# Designing a minibinder against a DUF1090 family protein

How can a binder cover a small hydrophobic patch while accommodating the charges around it? The site on this DUF1090 family protein from the Telluria group poses that problem: alanine, valine and phenylalanine lie among acidic residues and arginines, which are costly to bury without partners.

Target sequence: MMQMKTLAVLACFMASGTTQASSATPKDVQAFIRNANACEHFAGEFDGSLSEKRQREIERSVVKHCQAAQKQLEQLSAKYKNDPRVSEIIRAQTNDSVTSFR

Starting binder, 91 residues: MEELERIAREFIELIKSGSYSFSDLERFLRKNITPDRAQDFYKALYDYFKRNDDDSFSRRLRKKFLRFVFFFQIELRREAERRRGRLRFAA

The two are predicted to dock like this:
């Protein structure tokens, strides 16, 4: 127990963002990162000159991924509130599109 | 479309005033834009930014406000769909 907490602190200290965080990142946080990135991507892809069909596809993708990311953000922030390493990953991977979508 | 262009100009002037919150912007849009016109309003604002590319707005700010209006029109349409579902459900 003590050694695992020490390793986590050391990894955070050594790299500030621990370059191995992706392999040690919990699977539920990985799922959040995928949704958060998709939310940002589709929100930035929307363009008024696109076809009506494409605009609708982007809208559906935005709703799907941004809502999922927001729900995951709430749940994961609570779950990992006492784990500074994982909480920092969640914070760093949270983007403006996730936080501004309603 | 001439009305939506006027509303877009007023929206821009509200932003330029510098004393707004995003709640103020949403309140303005809800007062002026119905669900069936929201996508046309996005297009009017998009065209306004293209015509006025030498405006005081940076490219980053233009994208930020366009995203805000894009998310607004999604929310407004979904609210209208939920309202229709409730009326059918209640009847």
């Amino acid at each position: 127990m003590m050694q695992m907490k020490t390793l986590a602190v050391l990894a955070c200290f050594m790299a500030s963002g621990t370059t191995q965080a992706s392999s040690a990142t919990p699977k539920d946080v990985q799922a959040f990162i995928r949704n958060a990135n998709a939310c940002e991507h589709f929100a930035g892809e929307f363009d008024g000159s696109l076809s009506e069909k494409r605009q609708r596809e982007i809208e559906r993708s935005v709703v799907k991924h941004c809502q999922a990311a927001q729900k995951q953000l709430e749940q994961l922030s609570a779950k990992y509130k006492n784990d500074p390493r994982v909480s920092e990953i969640i914070r760093a991977q949270t983007n403006d599109s996730v936080t501004s979508f309603r | 479309m001439e009305e939506l262009e006027r509303i877009a100009r007023e929206f821009i002037e509200l932003i330029k005033s510098g004393s707004y919150s995003f709640s103020d912007l949403e309140r303005f849009l809800r007062k002026n834009i119905t669900p069936d016109r929201a996508q046309d309003f996005y297009k009017a604002l998009y065209d306004y930014f293209k015509r006025n590319d030498d405006d005081s707005f940076s490219r980053r700010l233009r994208k930020k406000f366009l995203r805000f209006v894009f998310f607004f029109q999604i929310e407004l349409r979904r609210e209208a769909e939920r309202r229709r579902g409730r009326l059918r459900f209640a009847a």

Every complex described here is a computed model, and every binding outcome is a prediction rather than a measurement.

At the start, binder helix 4 lies across the patch, helix 3 meets the target loop around Asp47, and helix 2 reaches target Arg102. Each design modifies the best design so far, and its changes carry forward only if predicted binding improves.

1. With p.Phe89Leu, computed binding stays about the same. Neither side chain makes a lasting target contact from this binder loop position, and the starting design stands.

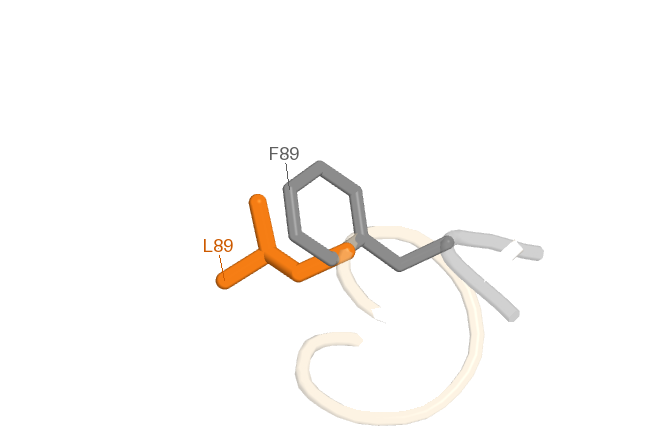
The p.Phe89Leu site, with the old side chain gray and the new one orange; target residues, blue in close-ups, are too distant to appear here. Each close-up shows one of several predicted models, with close polar atoms joined by dashes; only those that persist from model to model count as bonds in the text.

2. The pair p.Arg67Ala/p.Arg77Pro is predicted to bind far more weakly. In binder helix 4, Arg67 rests against target Asp96 and hydrogen-bonds to Ser97, while binder Arg77 forms a salt bridge with target Glu59. The new design cannot be placed reliably. Both arginines are gone and proline may distort the helix, but these effects cannot be separated.

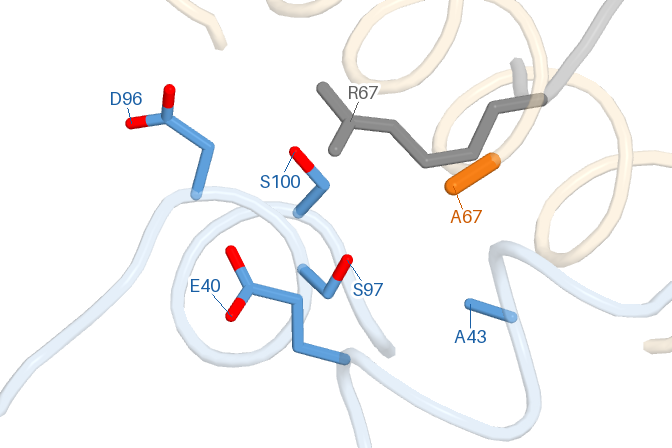
The p.Arg67Ala change beside target Glu40, Asp96 and Ser97.

3. Predicted affinity is much lower with p.Phe71Trp. Phe71, in binder helix 4, nestles among target Ala43, Val62, Ser97, Ser100 and Phe101. With tryptophan, no dependable binding arrangement emerges, suggesting that this pocket cannot accommodate the double ring.

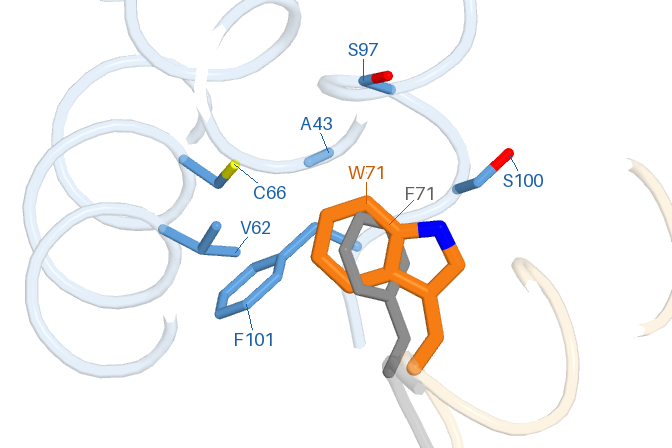
The p.Phe71Trp change among target Ala43, Val62 and Phe101.

4. Computed binding goes down with p.Lys43Asn/p.Glu75Arg. Binder Lys43, in helix 3, only grazes target Gly48, whereas binder Glu75, in helix 4, forms a salt bridge with target Arg102. The new contacts are uncertain. Charge reversal plausibly repels Arg102, although neither change is tested alone.

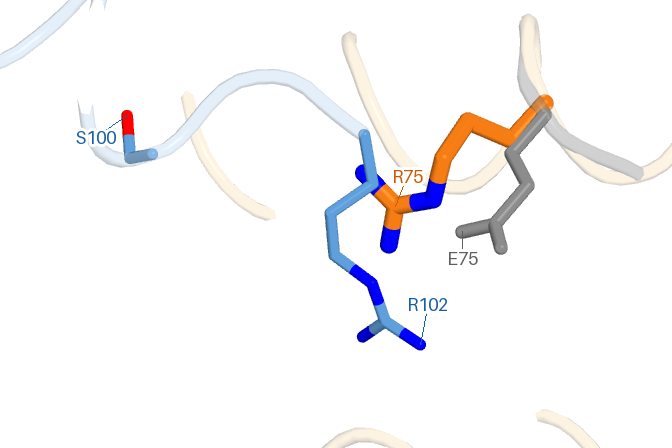
The p.Glu75Arg change, overlaid on the earlier pose, near target Ser100 and Arg102.

5. The change p.Phe22Tyr leaves predicted affinity essentially unchanged. Neither ring engages the target consistently from binder helix 2. Elsewhere, binder Glu75 loses its packing against target Arg102, at no evident cost.

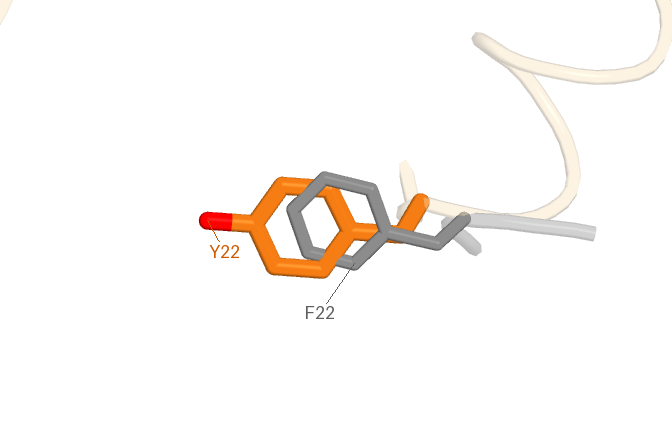
The p.Phe22Tyr site, with no target residue near enough to draw.

6. The design with p.Gln39Arg/p.Leu87Pro is predicted to bind far more tightly. Gln39, in binder helix 3, hydrogen-bonds to target Gln55 and Arg56. Its replacement lies against Arg56, despite their like charges, and forms a salt bridge with target Glu59. Binder loop position 87 has no persistent contact before or after. The new bridge is a plausible explanation, but the proline may also contribute. Both changes carry forward.

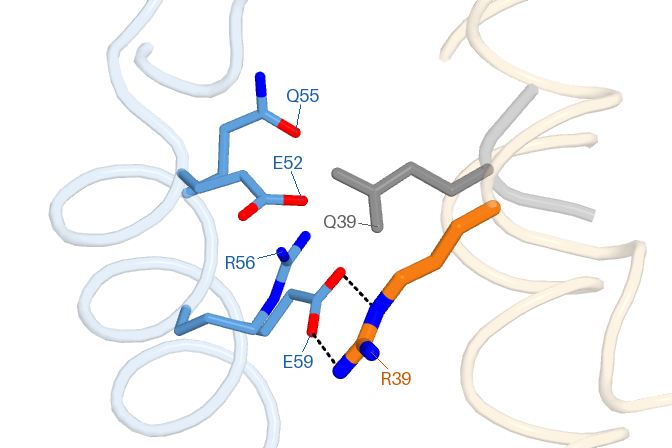
The p.Gln39Arg change beside target Gln55, Arg56 and Glu59.

7. Introducing p.Phe70Tyr is predicted to impair binding. Phe70, in binder helix 4, touches target Phe46, Glu59 and Val62, while tyrosine meets target Ala43 instead, perhaps displaced by its polar hydroxyl. Binder Glu75 gains a salt bridge to target Arg102 that the best design so far lacks, but binder Tyr46 loses its hydrogen bond to target Asp47.

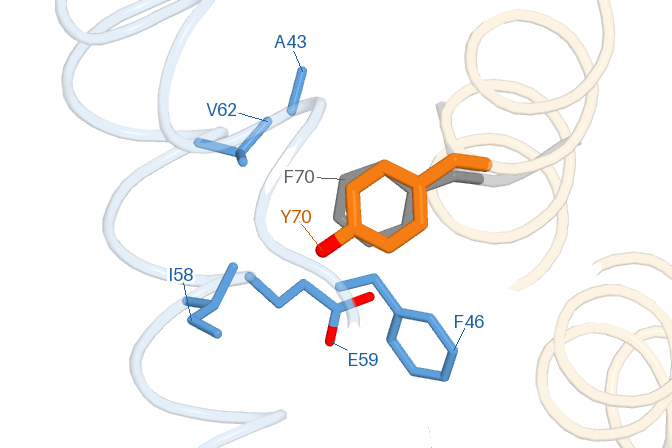
The p.Phe70Tyr change among target Ala43, Phe46, Glu59 and Val62.

8. With p.Phe70Thr, computed binding goes down sharply, and the binder has no well-defined position. Small, polar threonine probably cannot cover target Phe46, Glu59 and Val62 as the phenyl ring does.

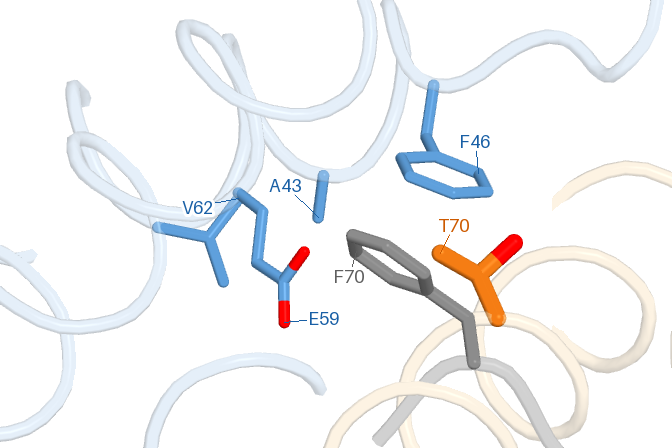
The p.Phe70Thr change near target Phe46, Glu59 and Val62.

9. The p.Phe71Tyr design is predicted to bind much more weakly. Tyrosine keeps the same pocket neighbours and adds a hydrogen bond to the backbone of target Ser97, so the contacts alone do not explain the loss. Burying the hydroxyl may cost more than that bond repays.

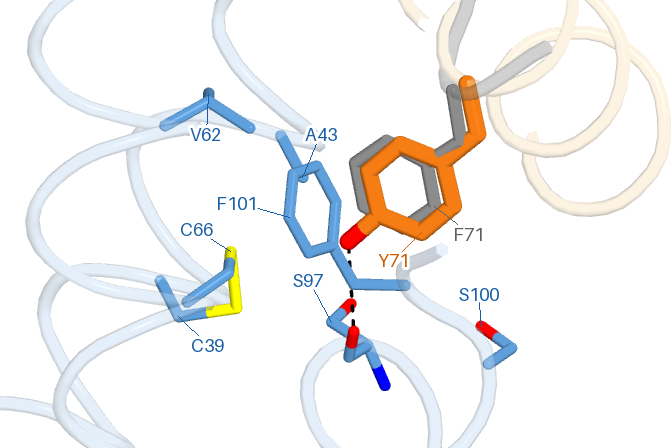
The p.Phe71Tyr change among target Ala43, Val62, Ser97 and Phe101.

10. Applied to the best design so far, p.Phe89Leu is predicted to improve binding, and it is kept. This binder loop position still makes no stable target contact, but binder Glu26 and Glu75 regain salt bridges with target Arg102. The effect is presumably indirect, and local contacts do not explain why the same change is neutral in design 1.

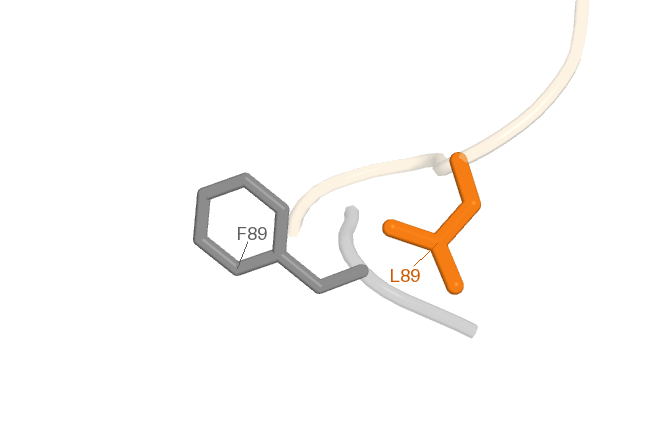
The p.Phe89Leu site, with the old binder overlaid on the new pose and no target residue in range.

11. Predicted affinity is far lower for p.Phe71Leu/p.Arg78Lys. Beforehand, binder Phe71 fills its pocket and binder Arg78, also in helix 4, leans on target Val63. Afterwards the model gives no trustworthy placement. Leucine may fit the pocket less well than a flat ring, though lysine could share responsibility.

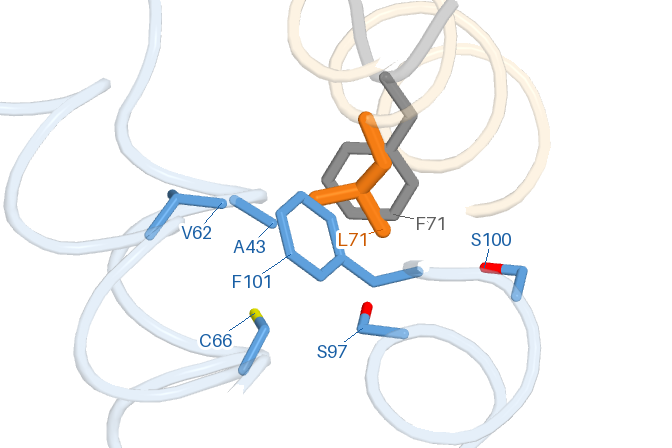
The p.Phe71Leu change among target Ala43, Val62 and Phe101.

12. Combining p.Tyr46Ala/p.Phe71His is predicted to impair binding severely. Tyr46, in binder helix 3, covers target Asp47 and Gly48 and hydrogen-bonds to the former. Alanine removes that ring, while histidine makes the pocket residue smaller and more polar. Either could explain why the complex no longer settles convincingly.

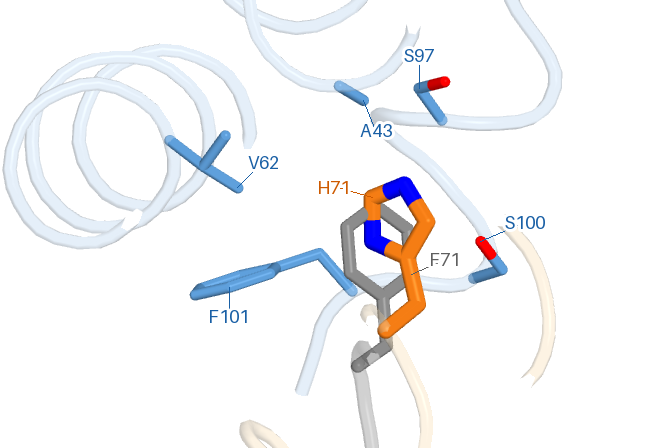
The p.Phe71His change among target Ala43, Val62 and Phe101.

13. Computed binding holds roughly level with p.Arg67Met. In the best design so far, binder Arg67 forms a salt bridge with target Glu40 and a hydrogen bond with target Ser97. Methionine contacts target Ala43 instead, and binder Arg78 replaces binder Ile74 against target Phe101. Nonpolar packing seems to offset the lost polar bonds, and arginine stays.

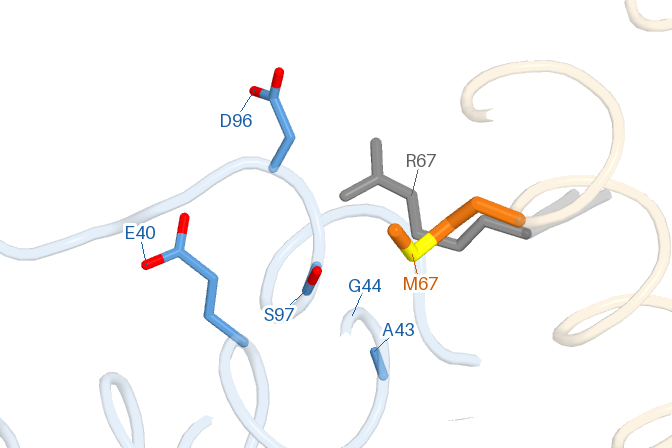
The p.Arg67Met change beside target Glu40, Ala43 and Ser97.

14. With p.Phe71Thr, the binder is predicted to bind far more weakly and has no reliable placement. Threonine probably leaves much of the space between target Ala43, Val62 and Phe101 empty where phenylalanine fills it.

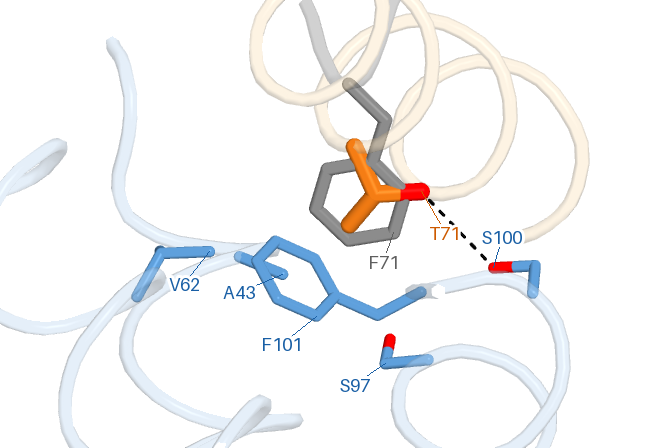
The p.Phe71Thr change among target Ala43, Val62 and Phe101.

15. The change p.Arg39Ser lowers predicted affinity. Serine gives up arginine's contacts with target Arg56 and Glu59 and only brushes target Phe46, Gly48 and Gln55. Binder Tyr46 also lets go of target Asp47 and Gly48. Binder Tyr42 gains a hydrogen bond to the backbone of target Phe46, and binder Arg67 gains packing against target Ala43 and Ser97, apparently without compensating. This single change supports a contribution from Arg39 itself.

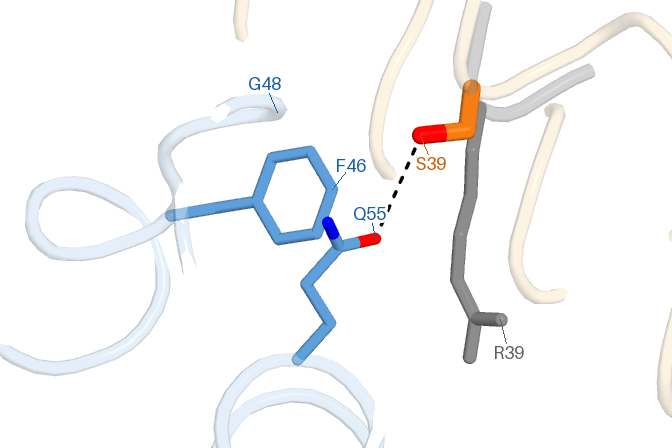
The p.Arg39Ser change near target Phe46, Gly48 and Gln55, with the old binder overlaid on the new pose.

16. Computed binding goes up with p.Tyr46Trp, and the change is kept. Tryptophan loses tyrosine's hydrogen bond to target Asp47 but extends its packing beyond Asp47 and Gly48 to Ser49. Broader coverage of this target loop appears to be worth more than the bond.

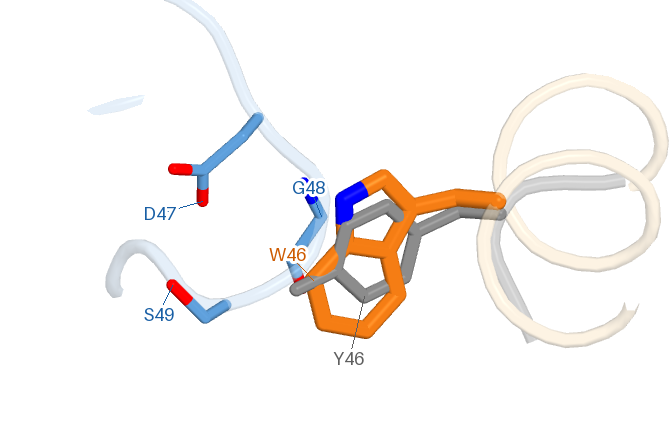
The p.Tyr46Trp change beside target Asp47, Gly48 and Ser49.

The best design overall carries p.Gln39Arg/p.Tyr46Trp/p.Leu87Pro/p.Phe89Leu. It is predicted to bind far more tightly than the start, with a confidently modelled interface.

Final sequence: MEELERIAREFIELIKSGSYSFSDLERFLRKNITPDRARDFYKALWDYFKRNDDDSFSRRLRKKFLRFVFFFQIELRREAERRRGRPRLAA

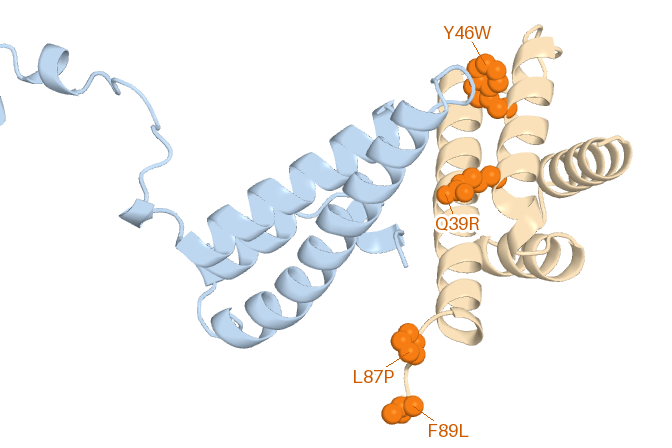
The whole final complex, with the target pale blue, the binder pale orange and side chains that differ from the start as orange spheres.

At the centre of this site, the predictions favor phenylalanine at binder positions 70 and 71. Position 71 looks especially selective, since larger, hydroxylated and smaller replacements each reduce computed binding greatly. On binder helix 3, they favor arginine at 39 to reach target Glu59 and a broad tryptophan ring at 46 to cover the target loop.

Around that core, the favored design pairs binder Arg77 with target Glu59, and binder Glu26 and Glu75 with target Arg102. Binder position 67 accepts arginine or methionine, while its Pro87 and Leu89 have no clear interface role. The predictions argue against replacing either central phenylalanine, even to gain a hydrogen bond. More tentatively, because the evidence comes from paired changes, they also discourage proline within helix 4 and a positive charge at binder position 75.